# Substitutions in a minibinder against a hemerythrin family protein

The target, a hemerythrin family protein from Solidesulfovibrio magneticus: MPIAQWDDYLSVGHSKIDSQHERLFVCINKLQDSIEKEYFLGDLRVLLVDLYRYARYHFSEEESLMRSSGYPMLNEHISSHNDFLVSIDRFIVDERLDSMSLRVDVITFLVTWIMNHIPYVDQNFFMYLKSQEI

The starting design, a 90-residue minibinder: QNLIEEILELLRYFRELMRELPEKGKNPSQEDAESIVRIFIDAVRRTSEVEEAIEYFIEDIKEEFPENEDLVDFITQFSEDFLRDREEAQ

In silico complex, binder last:
């Protein structure tokens, strides 16, 4: 059973951003599959580098929307995005690379970060954006 | 393998908890949600055993949010229900 199942409550009401969030879930599900099957599905470093690059792109899209709207909490949101990227960088250089214990730490981080960030942090911005439309 | 199953079950627990919080009108602030995440990660790092990790999590939630009885009561009841359902499924 996939841990990172997309659910309508995760939608922020923006089709492009929602699609990007769903792609982050694909990364989590790939990691879960590698853990459950005990097969090496690929280099964990490759997965983390791809995740880092995609997350930077996604964060840039969100921050651009926030900047253009004058979102008051822009700097706090940027800080959260930077903390995520720092954490991924730390995993990439972890001496345990491609071990089961590191895979568990990575999936724990990703799941807990996403389940906080999307419904509580991103949702606040998109509610602000909708309030500006009137 | 059993370790893996315990970790994945703990992550499922947390996913459902965070899903339920806004629906039950407990909608924590962004800062409070970040604290809840940190506390959960710390609990999982102390032990991967589901019942023990959830007990550590509840204890630390009570210490972090002493003035928010509604949040603490919800998390406690949610956790008791989760653990009961887990036992019955076995």
């Amino acid at each position: 059973m996939p841990i990172a199942q997309w659910d309508d409550y995760l939608s922020v009401g923006h089709s492009k951003i929602d699609s990007q969030h769903e792609r982050l879930f694909v990364c989590i599900n790939k990691l879960q599959d590698s853990i459950e099957k005990e097969y090496f599905l690929g280099d964990l470093r490759v997965l983390l580098v791809d995740l880092y690059r995609y997350a930077r792109y996604h964060f840039s899209e969100e921050e651009s929307l926030m900047r253009s709207s004058g979102y008051p909490m822009l700097n706090e949101h940027i800080s959260s995005h930077n903390d995520f990227l720092v954490s991924i960088d730390r995993f990439i250089v972890d001496e345990r690379l491609d071990s089961m214990s590191l895979r568990v730490d990575v999936i724990t981080f990703l799941v807990t970060w996403i389940m906080n960030h999307i419904p509580y942090v991103d949702q606040n911005f998109f509610m602000y954006l909708k309030s500006q439309e009137i | 393998q059993n370790l893996i199953e315990e970790i994945l079950e703990l992550l499922r627990y947390f996913r459902e908890l965070m899903r339920e919080l806004p629906e039950k009108g407990k909608n924590p602030s962004q800062e409070d949600a970040e604290s809840i995440v940190r506390i959960f990660i710390d609990a999982v790092r102390r032990t991967s055993e589901v019942e023990e990790a959830i007990e550590y999590f509840i204890e630390d939630i009570k210490e972090e949010f002493p003035e928010n009885e509604d949040l603490v009561d919800f998390i406690t009841q949610f956790s008791e229900d989760f653990l009961r359902d887990r036992e019955e499924a076995q």

The site is mostly helical, taking in the target's Gln32 to Glu36 and a long stretch from Met100 to Val121, along with residues near its N-terminus. All structures and effects on binding here come from prediction, and none from laboratory measurement.

## Along the first two binder helices

The first mutant is L11N, in helix 1. The starting design has no reliable pose, so Leu11 has no known partners. On predicted binding, the advantage goes to the starting design. The mutant has no reliable pose either, so contacts cannot explain the loss, although asparagine is both less hydrophobic and a poorer helix former than leucine.

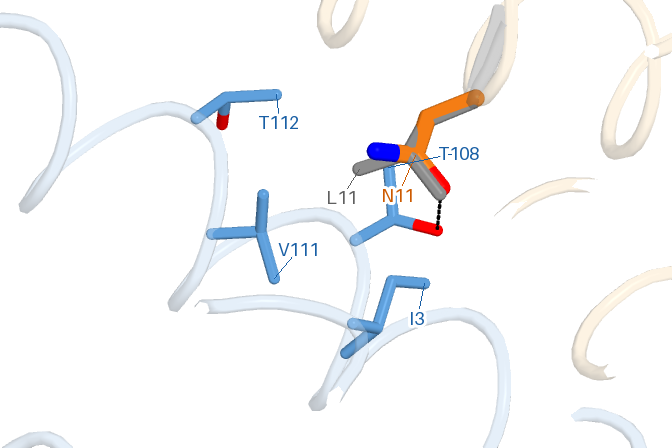
L11N near target Ile3, Thr108, Val111 and Thr112, with the old binder laid onto the new pose, the old side chain gray, the new one orange and target residues blue. The close-ups each come from a single predicted structure, whose polar contacts are dashed; the description keeps to bonds found in a majority of the models.

I4F replaces Ile4, near the start of helix 1 and likewise without assignable contacts. Against the starting design, it likely wins on binding in the model. A credible pose appears, with Phe4 lying against target Gln32, Ile35, Glu36 and Ile107. Fitting nonpolar surface onto the two isoleucines may anchor this end of the helix. I4F is kept.

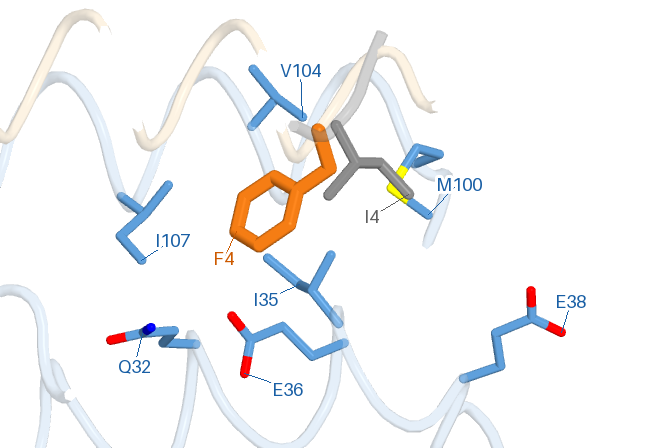
I4F with target Gln32, Ile35, Glu36 and Ile107.

Q30S shortens Gln30 in helix 2, which rests on target Val121. In silico, affinity declines relative to the best design so far. The pose becomes uncertain again, perhaps because serine is too short to reach the valine. Gln30 stays.

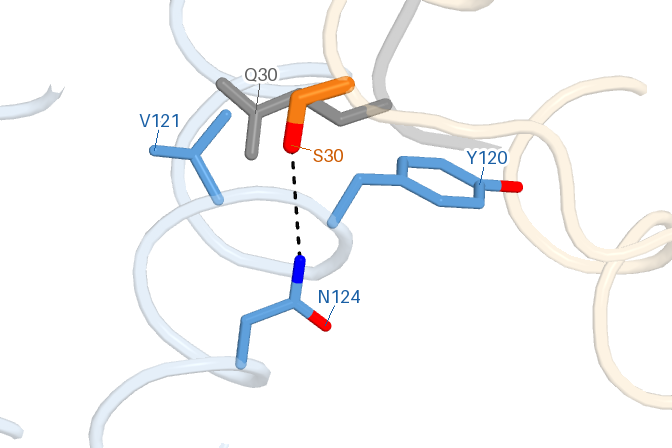
Q30S with target Tyr120, Val121 and Asn124.

I41Q changes Ile41, a helix 2 residue in contact with target Thr112. It is predicted to make a far better binder than the best design so far. Gln41 keeps that contact and adds a hydrogen bond to the threonine. The amide probably helps by satisfying a hydroxyl that isoleucine can only cover. I41Q is carried forward.

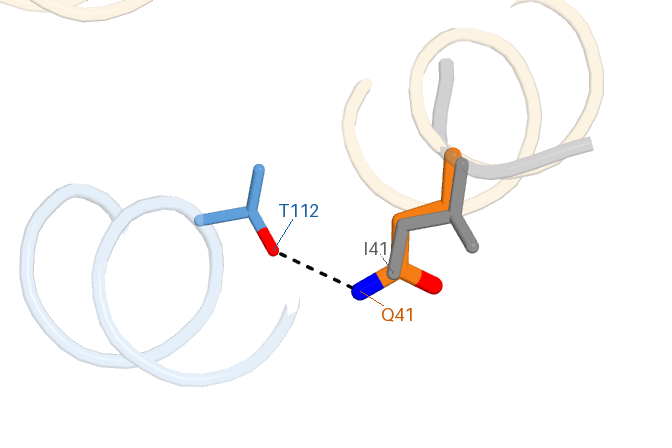
I41Q with target Thr112.

The next mutant combines F4L, I7N and E34Y. Phe4 covers the patch around target Ile35, Ile7 meets target Val104, and Glu34 grazes target Asn116. The computed advantage in binding lies heavily with the best design so far. No dependable pose remains. A polar asparagine facing valine is a plausible cost, but the three effects cannot be separated, and none of the substitutions is kept.

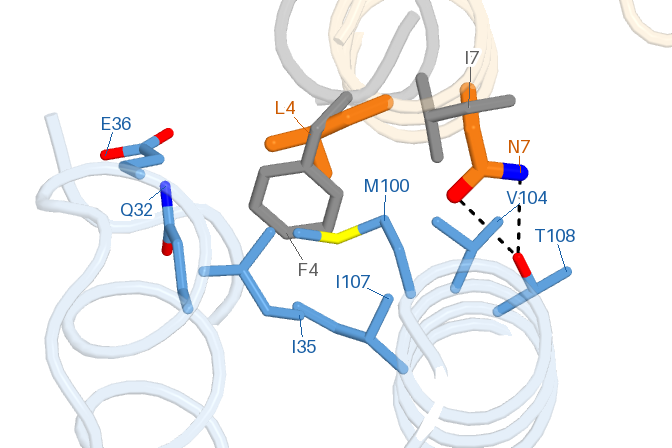
F4L and I7N with target Ile35, Glu36, Val104 and Ile107.

R45K swaps the positive side chain of Arg45, which only brushes target Asp105. Against the best design so far, a tie in binding is expected. Lys45 forms a salt bridge with Asp105, but an exposed ion pair may gain little over contact with water. Arg45 stays.

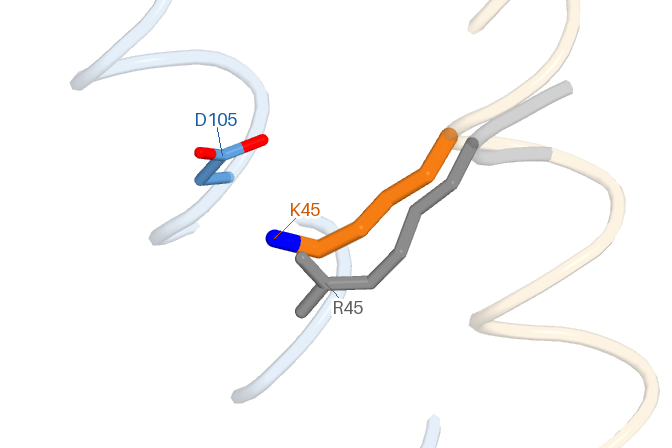
R45K with target Asp105.

## Helix 1 and the target's N-terminal region

L8I alters Leu8, which touches target Ile3, Gln32 and Glu36. The modelled affinity is on par with the best design so far. Ile8 retains only Gln32, and binder Arg12 leaves target Ile3, while binder Leu3 gains target Val104. The position seems to tolerate either aliphatic shape. Leu8 remains.

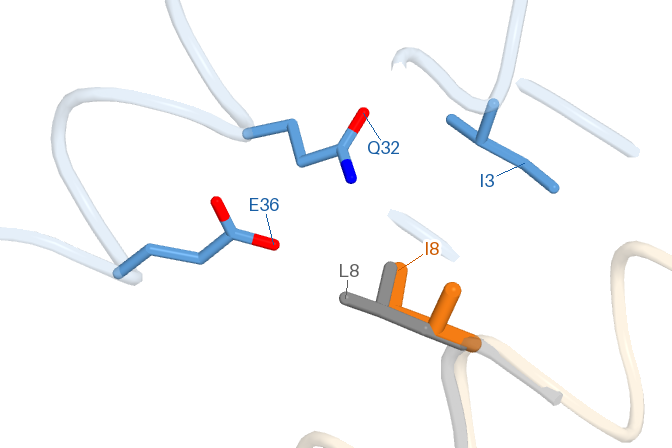
L8I with target Ile3, Gln32 and Glu36.

F14P replaces Phe14, whose ring sits on target Thr112. The prediction is a far poorer binder than the best design so far. Pro14 still touches Thr112, but binder Arg12 loses target Ile3 and binder Met18 loses target Asn116. Proline lacks the backbone NH a helix needs, so it probably distorts helix 1 as well as removing the large ring. It is dropped.

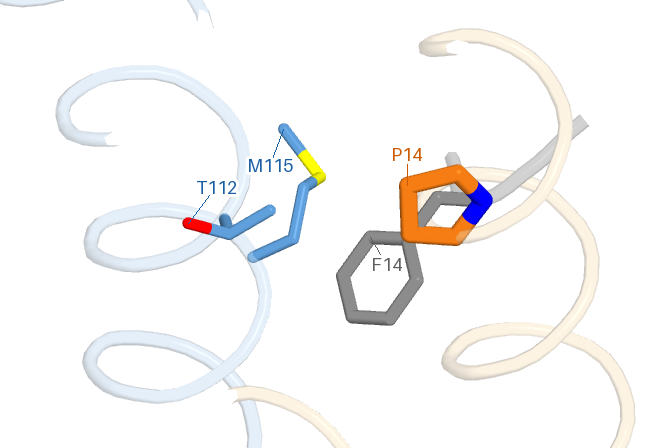
F14P with target Thr112 and Met115.

F4K, R15Q and Q41R come together. Phe4 occupies the target's Ile35 patch, and Gln41 hydrogen bonds to target Thr112. Arg15 bonds to the backbone of target Ile3 and lies along target Gln5 and Met115. Computed binding favors the best design so far by a wide margin.

Lys4 keeps Ile35 and forms a salt bridge with target Glu38, but gives up Gln32, Glu36 and Ile107. Gln15 keeps the backbone bond and loses Gln5. Arg41 bonds to both Thr112 and the backbone of target Phe109. The new polar links may fail to repay the lost packing, though no single substitution can be blamed. All are discarded.

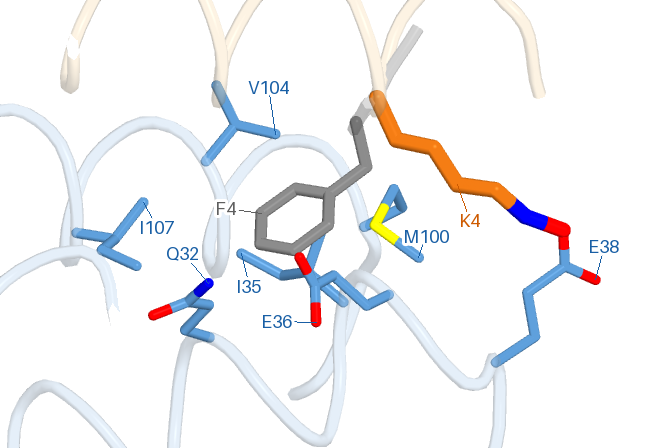
F4K with target Gln32, Ile35, Glu36, Glu38 and Ile107.

Another mutant carries L8F, R15E and V37A. Leu8 touches target Ile3, Gln32 and Glu36, Arg15 holds the target's Ile3 backbone, and Val37 rests on target Thr112 and Asn116. Against the best design so far, it likely loses on modelled binding.

Phe8 spreads onto target Ile35 and Ile107, while binder Phe4 loses Gln32, Glu36 and Ile107, suggesting that the rings compete for one patch. Glu15 bonds to the backbone of target Ala4 instead, and Ala37 hardly reaches its partners. Any of these could contribute, and none is kept.

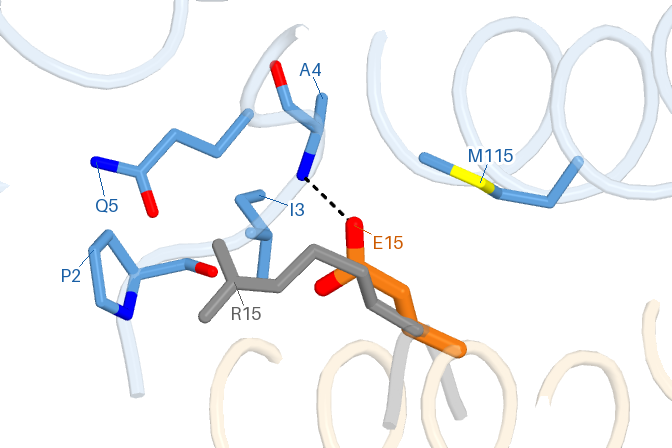
R15E with target Ile3, Ala4, Gln5 and Met115.

I7A, R19K and A33G each shrink a side chain. Ile7 contacts target Val104, Arg19 target Tyr9, and Ala33 target Tyr120. In silico, affinity improves over the best design so far.

Ala7 still meets Val104, Lys19 keeps Tyr9 and adds a salt bridge to target Asp7, and Gly33 leaves Tyr120 to skim target Asn116. Elsewhere, binder Leu3 gains target Met100 and Val104, and binder Glu34 hydrogen bonds to target Ser80. Gln41 loses its packing on Thr112 but keeps its bond. Smaller side chains may let the helices reseat, and the salt bridge may help, but the credit is shared. All three are carried forward.

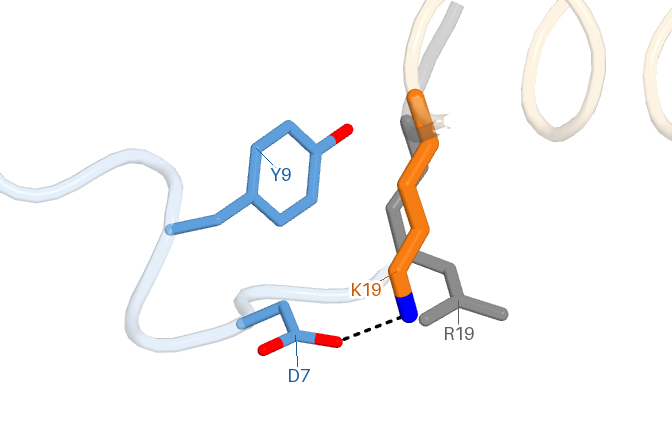
R19K with target Asp7 and Tyr9.

## The target surface from Met100 to Tyr120

F4L is now made alone, with Phe4 touching target Gln32, Ile35, Glu36 and Met100. Binding is predicted to be about the same as for the best design so far. Leu4 keeps only Ile35 and Glu36. Binder Leu8 gains target Glu36 and Arg15 bonds to target Gln5, while Leu11 and Arg12 lose target Ile3. In this background a ring seems unnecessary, which hints that I7N or E34Y drove the earlier loss with F4L. Phe4 stays.

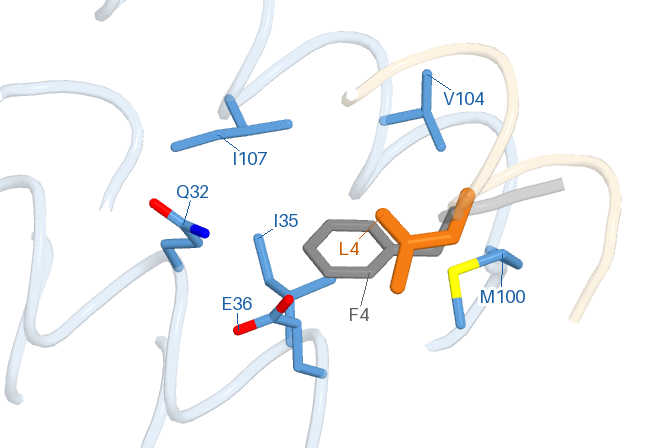
F4L with target Gln32, Ile35, Glu36 and Met100.

S48L enlarges Ser48, a loop residue with no consistent target partner. In computed binding, neither it nor the best design so far has the advantage. Leu48 reaches target Val104, but binder Leu3 loses Val104 and Met100, so one hydrophobic contact may simply replace another. Ser48 is retained.

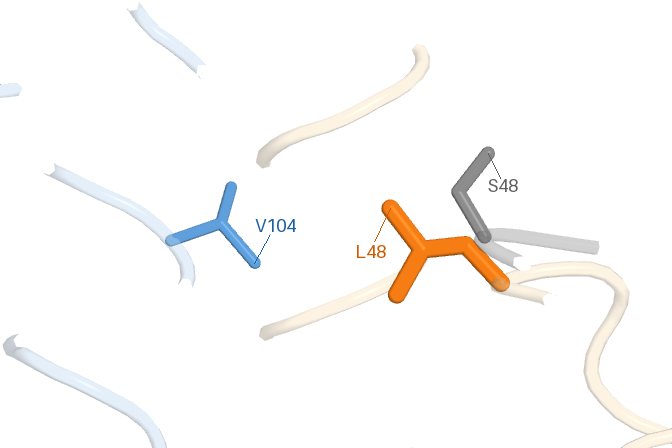
S48L with target Val104.

L11R puts a charge in place of Leu11, which nestles among target Ile3, Ile107, Thr108 and Val111. Against the best design so far, it is expected to lose heavily on binding. Arg11 hydrogen bonds to Thr108 but loses Ile107, and binder Leu3 and Arg12 lose their packing too. Burying a charge in this largely nonpolar spot probably costs more than the bond returns. Together with L11N, this argues for a hydrophobic residue, and Leu11 stays.

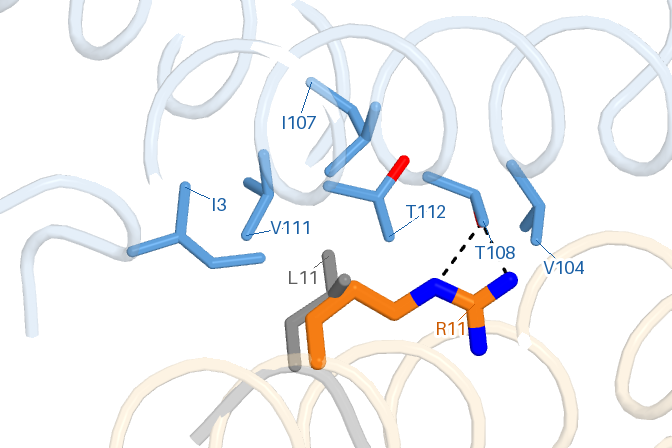
L11R with target Ile3, Ile107, Thr108 and Val111.

L3R, P22N and Q41N are made together. Leu3 contacts target Met100, Ser101 and Val104, Pro22 contacts target Tyr120, and Gln41 bonds to target Thr112. The modelled affinity rises above that of the best design so far.

Arg3 touches only Ser101, and the shorter Asn41 preserves the Thr112 bond. Asn22 lies against target Tyr9 and Tyr120, with a backbone hydrogen bond to Tyr120, and binder Lys19 now also packs against target Asp7. A closer fit at this end of helix 1 may outweigh the packing lost at position 3, though no substitution is isolated. All three are kept.

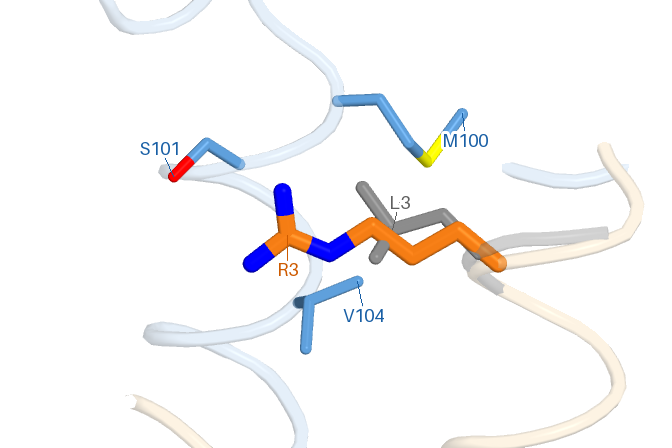
L3R with target Met100, Ser101 and Val104.

F14M replaces Phe14, which now spans target Thr112 and Met115. It is predicted to bind less well than the best design so far. Met14 makes only glancing contact with Thr112, and binder Asn22 loses its hold on target Tyr120, although Asn41 gains target Thr108. Methionine suits a helix, so this loss suggests that the ring's broad, rigid surface itself matters. Phe14 remains.

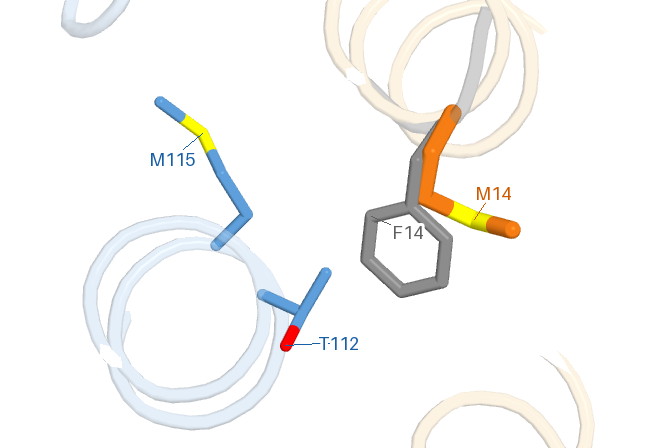
F14M with target Thr112 and Met115.

N27F, E34D and F40R form the next mutant. Asn27, in a loop, touches target Tyr120, Glu34 brushes target Ser80 and Asn116, and Phe40 rests on target Thr112. Predicted binding strongly favors the best design so far. The mutant has no trustworthy pose, so contacts offer no explanation. Trading an interface ring for a charge could be costly, but the other substitutions may share the blame. None is kept.

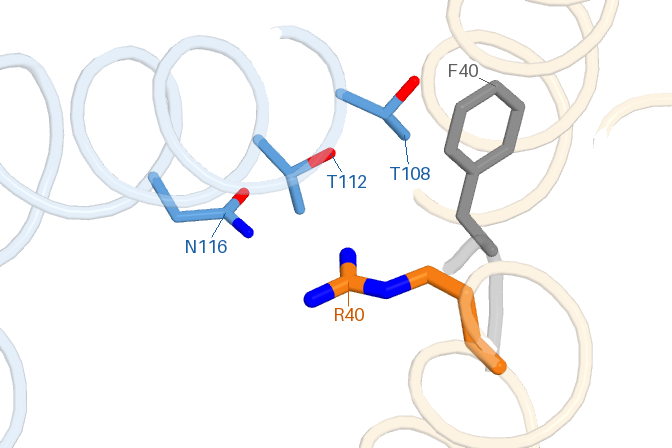
F40R with target Thr108, Thr112 and Asn116.

## The whole interface

The best design overall carries L3R, I4F, I7A, R19K, P22N, A33G and I41N, the last by way of glutamine. Its interface is modelled with confidence, and it is predicted to bind far better than the starting design.

The final sequence: QNRFEEALELLRYFRELMKELNEKGKNPSQEDGESIVRIFNDAVRRTSEVEEAIEYFIEDIKEEFPENEDLVDFITQFSEDFLRDREEAQ

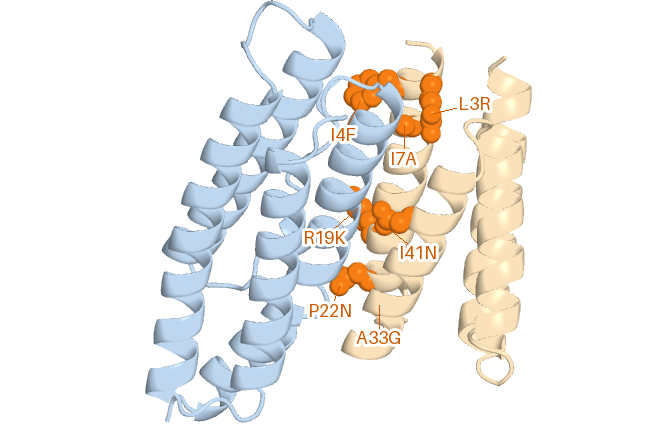
The final complex, with the target pale blue, the binder pale orange and side chains that differ from the start as orange spheres.

The predictions favor a hydrophobic face on binder helix 1. That means phenylalanine at position 4 against target Ile35, with leucine comparable once the pose is established, and leucine at 11 among target Ile3, Ile107 and Val111. Position 14 does best with phenylalanine over target Thr112 and Met115. Position 8 accepts leucine or isoleucine, and alanine appears sufficient at 7.

On helix 2, they favor an amide at position 41 that hydrogen bonds to target Thr112, flanked by Val37 and Phe40, and glutamine over serine at 30, beside target Val121. The best design also pairs Arg15 with the target's Ile3 backbone, Lys19 with target Asp7, and Asn22 with target Tyr9 and Tyr120, although these positions were only changed in combination.

The predictions advise against polar or charged residues at position 11, proline or methionine at 14, and possibly adjacent rings at 4 and 8. Extra contacts at the edge, from positions 45 and 48, bring no computed gain, and new polar bonds do not appear to make up for disturbed hydrophobic packing.